Substitutions in a minibinder against a sulfurtransferase

The target is a sulfurtransferase from Alphaproteobacteria, possibly one domain of a larger protein. Its site combines a patch of aromatic and other nonpolar side chains with a charged region rich in arginine.

The target sequence is: MTETGYAGDRSPAEVFEALKADPNAVLVDVRTVPEWQFVGVPDLTRLDRAALFVEWQSYPEMNVNLAFVDQVRAQGVTPEQPVYLLCRSGARSKAAAKALTEAGFAECYNVAEGFEGDKDDAGRRGNVGGWRHRGLPWRQQ

The starting binder, 66 residues long, is: QNPFLRGFPPEEFKNFDSEEVYKKFLEHLKKKIETSGGKNRKKYEKLYEKASKGLEKMKKEDEENQ

All structures and effects described here come from a model that predicts and scores the interface, not from measurement.

The binder is a long loop followed by two helices. At the start, its loop and first helix gather around target Phe38, and that helix also reaches target Pro34 and Tyr59. The second helix runs past target Pro60 and Met62, bringing binder Glu61 and Asp62 up to the target's Arg88, Arg92 and Arg125.

The first design, p.Phe25Met/p.Lys50Met, scores above the start. In the first helix, Met25 keeps the contact with target Tyr59 and adds Pro34. In the second, Met50 gives up a salt bridge to target Glu61 but lies against both that residue and Pro60. Flexible nonpolar chains plausibly suit these prolines, though either substitution could be responsible. Both are carried forward.

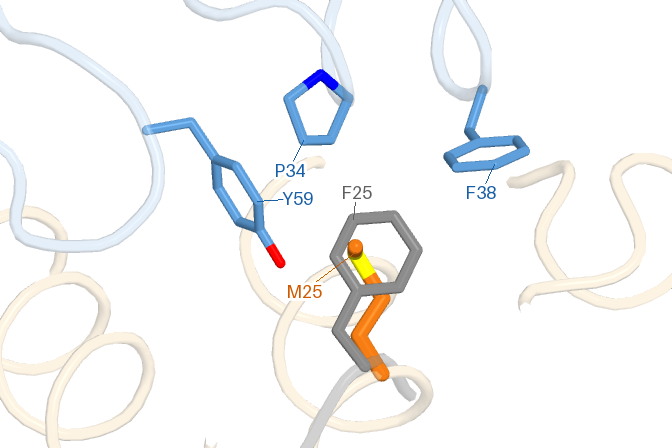
Binder p.Phe25Met, with the old side chain gray, the new one orange, and target Pro34, Phe38 and Tyr59 blue. These views use one predicted model apiece and draw its polar contacts as dashes; some don't hold up in repeat predictions, and the text doesn't count them.

With p.Tyr22Thr/p.Met58Tyr, predicted affinity falls far below that of the best design so far. Binder Tyr22 had hydrogen-bonded to target Thr32 and rested on Pro34 and Tyr59, while binder Met58 lay against target Met62. Threonine may be too short and tyrosine too bulky for these places, but the variant cannot be positioned reliably, so its contacts are unknown.

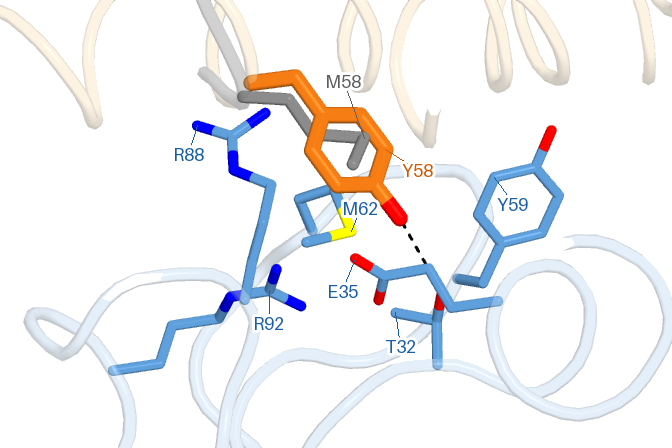
Binder p.Met58Tyr with target Thr32, Glu35, Tyr59, Met62, Arg88 and Arg92.

The pair p.Asp17Met/p.Met25Val is strongly disfavored by the calculation. Replacing loop residue Asp17 removes a negative charge near target Glu116, which ought to help, but valine may not span the distance to target Pro34 and Tyr59 as methionine does. No dependable complex emerges to test that idea.

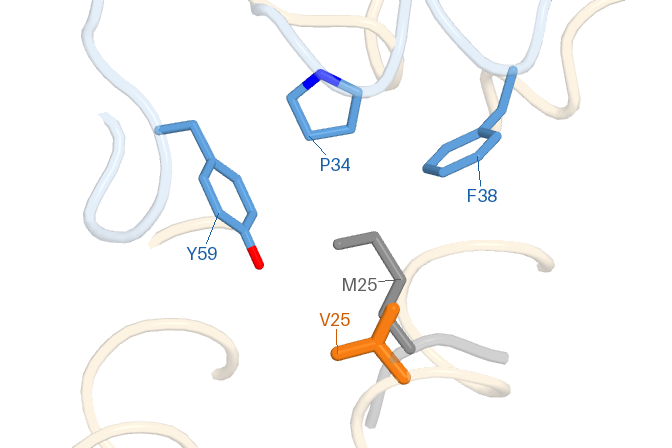
Binder p.Met25Val, superposed on the earlier pose, with target Pro34, Phe38 and Tyr59.

Next, p.Lys14Met/p.Asp17Tyr/p.Met25His makes the modelled interaction much weaker. Binder position 14 stays peripheral, and Tyr17 gains contacts with target Arg125, Gly126 and Arg132, including a hydrogen bond to the last. Binder His25 hydrogen-bonds to target Tyr59, but both it and binder Tyr22 lose target Pro34. Uncovering that proline may be costly, although the contacts hardly explain so large a drop.

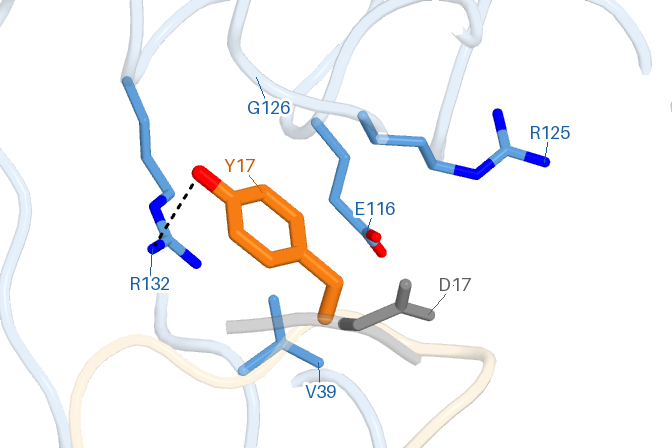
Binder p.Asp17Tyr with target Val39, Glu116, Arg125, Gly126 and Arg132.

The design p.Phe4Thr/p.Phe13Tyr/p.Asp62Asn scores below the best design so far. In the loop, Thr4 keeps target Tyr59 but loses Pro60, and Tyr13 sits on target Phe38 as before. Binder Asn62 retains the hydrogen bond to target Ser89 but, being neutral, forfeits the salt bridge to Arg125. The lost charge and the lost ring are both plausible causes.

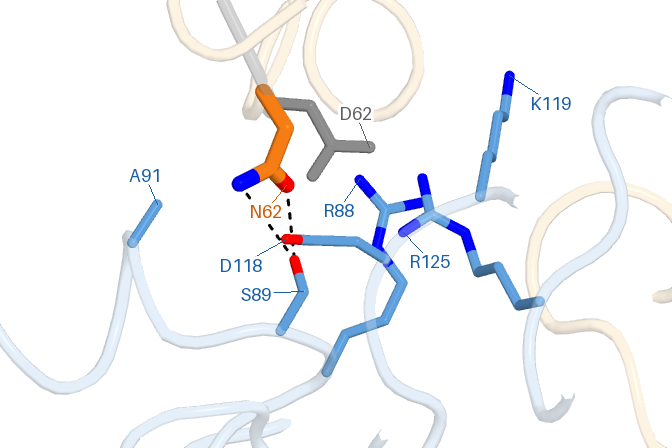
Binder p.Asp62Asn with target Arg88, Ser89, Ala91, Asp118, Lys119 and Arg125.

Predicted affinity falls sharply with p.Asn15Arg/p.Asp62Ser. Binder Asn15 had only grazed target Phe38 and Gln140, whereas Asp62 had engaged target Ser89 and Arg125. The new arrangement is uncertain, but removing an acid and adding an arginine probably makes a poor match for a site with so many basic residues.

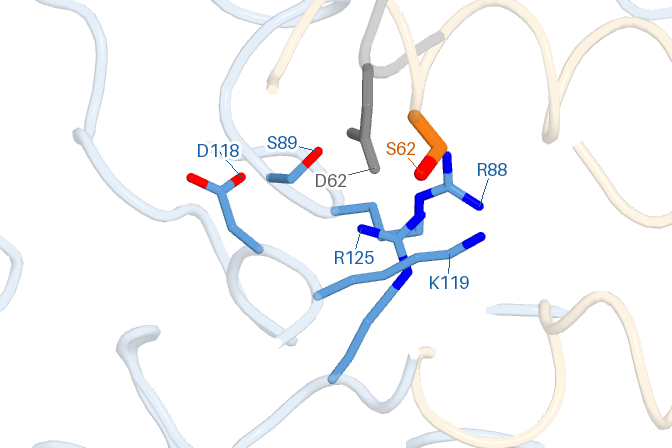
Binder p.Asp62Ser, superposed on the earlier pose, with target Arg88, Ser89, Asp118, Lys119 and Arg125.

The combination p.Asn2Met/p.Glu61Trp/p.Asp62Gln is predicted to diminish binding greatly. Binder Asn2 had touched target Val33, and the two acids had formed salt bridges to target Arg88, Arg92 and Arg125. Neither tryptophan nor glutamine supplies that charge, which may be why the model finds no convincing placement.

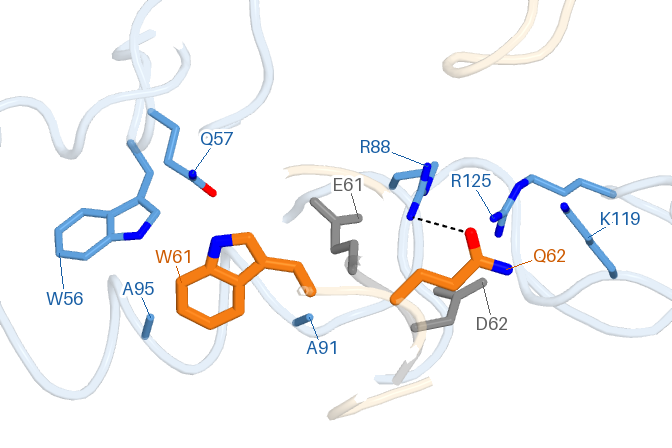
Binder p.Glu61Trp/p.Asp62Gln with target Trp56, Gln57, Arg88, Ala91, Ala95, Lys119 and Arg125.

For p.Ser18Ala/p.Met58Gln/p.Asp62Pro, the modelled interaction gets far weaker. Alanine lacks the hydroxyl of binder Ser18, which had bonded to target Arg88 and Glu116. Glutamine puts a polar group where methionine met target Met62, and proline both removes an acid and may distort the second helix. The pose is too doubtful to tell these effects apart.

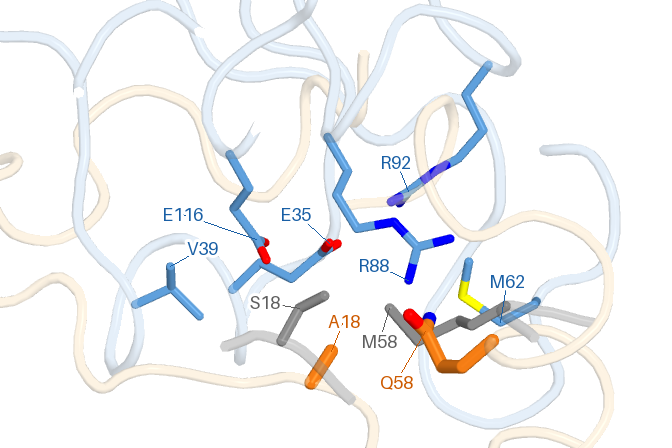
Binder p.Ser18Ala/p.Met58Gln, superposed on the earlier pose, with target Glu35, Val39, Met62, Arg88, Arg92 and Glu116.

The set p.Met25Tyr/p.Asn65Ile/p.Gln66Met is disfavored by the calculation. Binder Tyr25 reaches target Tyr59 but not Pro34, just as phenylalanine and histidine did, suggesting that methionine fits better than a ring here. At the binder's end, Ile65 only brushes target Ser89 and Ala91, where asparagine had rested on Ala91, and position 66 still has no steady partner.

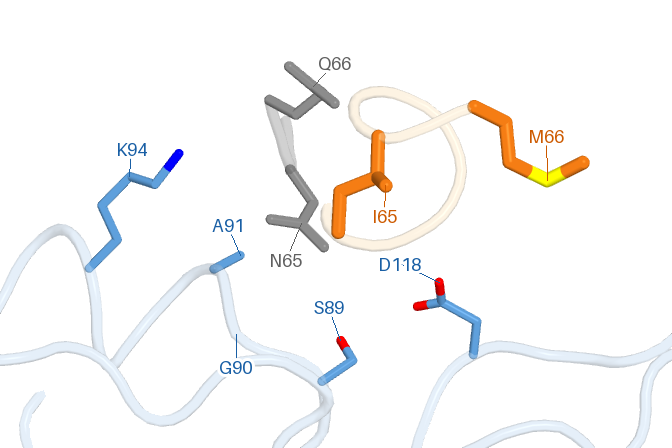
Binder p.Asn65Ile/p.Gln66Met with target Ser89, Gly90, Ala91, Lys94 and Asp118.

With p.Asp62Leu/p.Gln66Lys, predicted affinity falls. Binder Leu62 loses the polar links to target Ser89 and Arg125 and merely skims Ala91, while Lys66 brings a positive charge close to target Lys98. Every replacement of binder Asp62 so far accompanies a loss, which points to a need for the acid, although none was made alone.

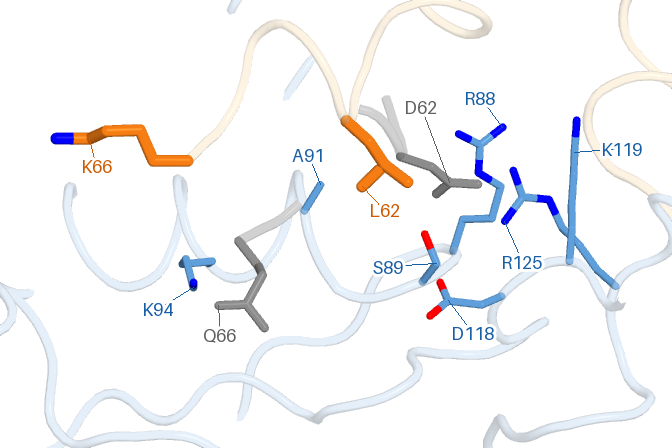
Binder p.Asp62Leu/p.Gln66Lys with target Arg88, Ser89, Ala91, Lys94, Asp118, Lys119 and Arg125.

The combination p.Asn2Thr/p.Asn15Gly/p.Asn65Glu is predicted to boost binding. Binder position 2 moves from target Val33 to Phe53 and hydrogen-bonds to Gln141. Binder Gly15 turns glancing contacts into backbone hydrogen bonds with target Phe38 and Gln140, perhaps because glycine lets the chain come closer. Nearby, binder Phe4 leaves target Tyr59 and Pro60 for Gln37. Since Glu65 loses target Ala91 and finds no stable partner, the rearranged loop seems the likelier source of the gain. All three substitutions are kept.

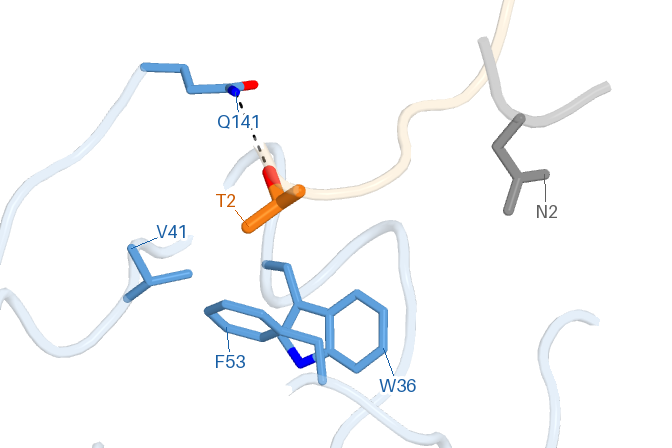
Binder p.Asn2Thr, with the old binder superposed on the new pose, beside target Trp36, Val41, Phe53 and Gln141.

The design p.Thr2Ser/p.Pro9Ile/p.Met58Val scores far below this new best. Binder Ile9 settles on target Phe38, which proline had scarcely reached, and Val58 preserves methionine's contacts with target Met62 and Arg88. However, Ser2 lets go of target Phe53 and Gln141, and binder residues 3 to 5 lose contacts with target Trp36 and Gln37. Release of the start of the loop is the most plausible cause.

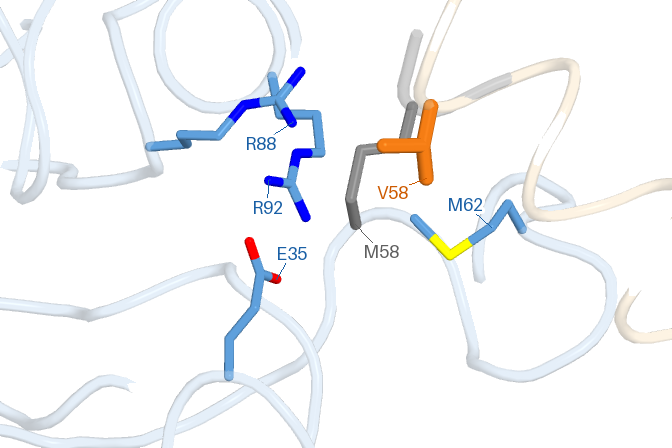
Binder p.Met58Val with target Glu35, Met62, Arg88 and Arg92.

With p.Pro9Ile/p.Tyr22Phe/p.Lys57Phe, predicted affinity rises. The binder shifts on the target, and Ile9 now lies against target Phe38 and Gln141. Lacking a hydroxyl, binder Phe22 gives up the bond to target Thr32 and nestles among Pro34, Glu35, Phe38 and Val39. Binder Phe57 trades lysine's hydrogen bonds to target Glu61 and Asn63 for packing against Thr32, Gln57 and Arg92, while keeping Met62. The backbone of binder Gly7 also pairs with that of target Gln141. Better burial of nonpolar surface is a reasonable explanation, though no single substitution can take the credit. All three are carried forward.

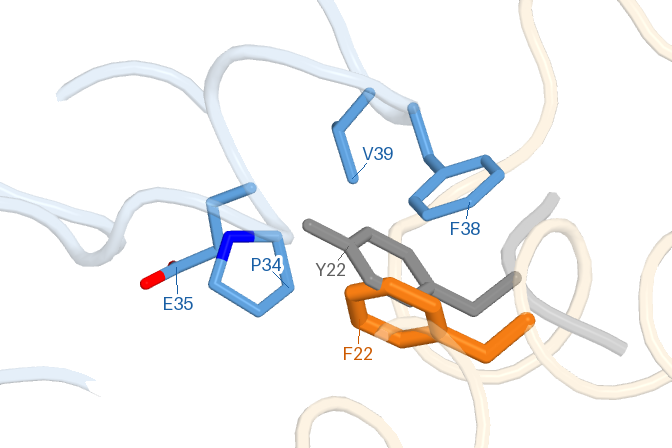
Binder p.Tyr22Phe, with the old binder superposed on the new pose, beside target Pro34, Glu35, Phe38 and Val39.

Restoring two starting residues through p.Met50Lys/p.Phe57Lys makes the modelled interaction weaker. In the shifted pose, binder Met50 had covered target Val33, Pro34, Gln37, Phe38 and Tyr59, and Phe57 had reached target Thr32, Gln57 and Arg92. Now the pose changes, and the lysines return to their original partners along target Pro60 to Asn63. One or both hydrophobic residues therefore seem to support the shifted arrangement.

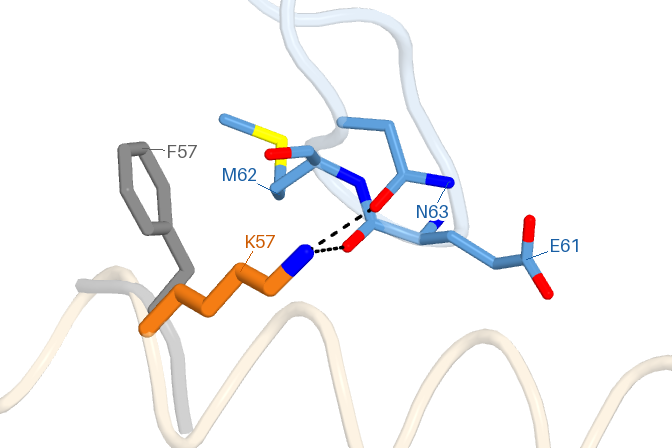
Binder p.Phe57Lys, with the old binder superposed on the new pose, beside target Glu61, Met62 and Asn63.

The pair p.Gly7Glu/p.Met58Val scores about level with the best design so far. Binder Glu7 loses the backbone bond to target Gln141 and only grazes Gln37. Binder Val58 leaves target Glu35 but stays on Arg88, adding a backbone hydrogen bond. Valine thus appears tolerable here, consistent with blaming the loop for the earlier drop, albeit in a different pose. Neither substitution is kept.

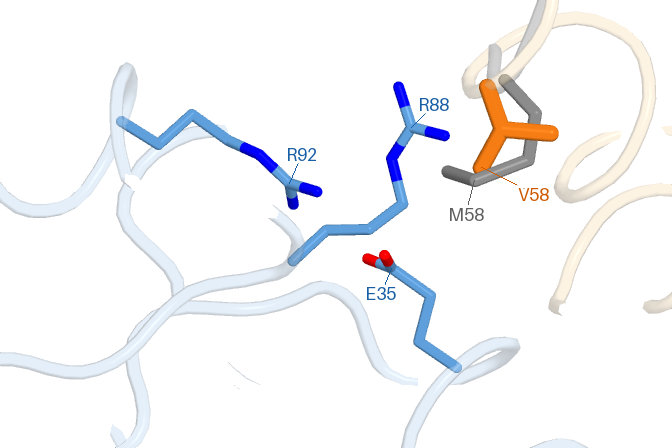
Binder p.Met58Val with target Glu35, Arg88 and Arg92.

After p.Phe4Tyr/p.Phe8Gln/p.Glu61Asn, predicted affinity is essentially unchanged. Binder Tyr4 keeps target Trp36, Gln37 and Val41 but loses Gln141, while Gln8 leaves target Phe38 yet retains its backbone bond to Gln141. Binder Asn61 replaces salt bridges to target Arg88 and Arg92 with a hydrogen bond to Arg88. New contacts from binder Pro3 to target Phe53 and from binder Lys14 to target Gln140 may compensate. These substitutions are not kept.

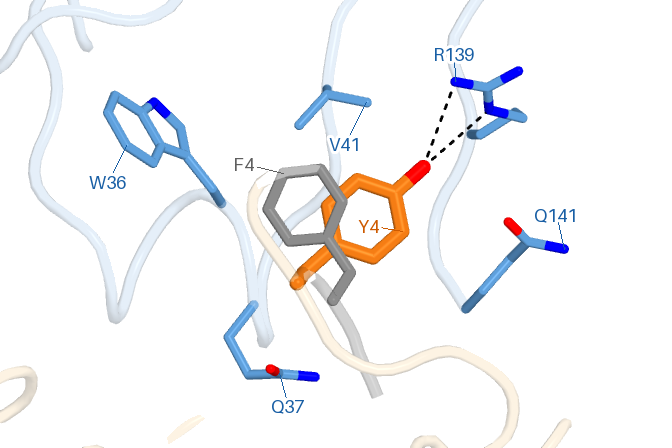
Binder p.Phe4Tyr with target Trp36, Gln37, Val41, Arg139 and Gln141.

The best design overall carries p.Asn2Thr/p.Pro9Ile/p.Asn15Gly/p.Tyr22Phe/p.Phe25Met/p.Lys50Met/p.Lys57Phe/p.Asn65Glu. It scores far above the start, and its interface is predicted with confidence.

Its sequence is: QTPFLRGFIPEEFKGFDSEEVFKKMLEHLKKKIETSGGKNRKKYEKLYEMASKGLEFMKKEDEEEQ

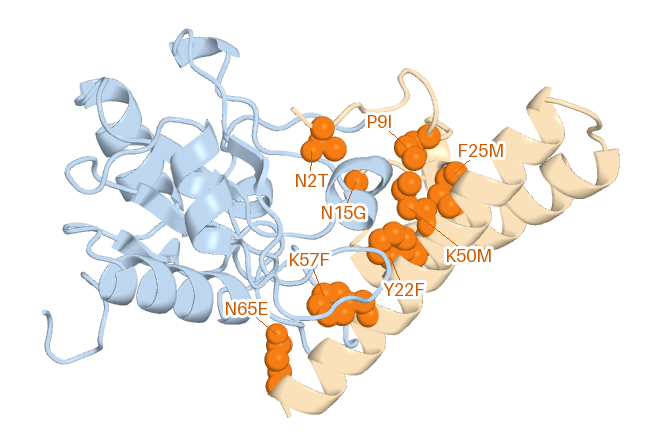
The whole final complex, with the target pale blue, the binder pale orange and the side chains that differ from the start as orange spheres.

The predictions favor a binder that surrounds target Phe38 and neighboring Pro34 with nonpolar side chains. Binder Ile9, Phe22, Met25 and Met50 do much of this, and Phe57 extends the packing toward target Thr32 and Met62. Designs with a ring or valine at binder position 25, or with lysines restored at 50 and 57, are disfavored. Because substitutions always came in groups, these preferences are inferences.

In the binder's loop, the calculation favors close backbone contact with target Gln37, Gln140 and Gln141, with threonine rather than serine at position 2, an aromatic ring at 4 and glycine at 15. A small hydrogen-bonding residue at 18, facing target Glu116, also looks worth keeping.

Opposite the target's basic residues, the predictions favor an acidic end to the second helix. The best-supported residue is binder Asp62, which finally pairs with target Arg88, Lys119 and Arg125, and binder Glu65 joins it at both arginines. Binder positions 58 and 61 appear to accept valine and asparagine, respectively. The changes to avoid are removing the acid at 62, adding positive charge near it, and thinning the hydrophobic cover over target Pro34 and Phe38.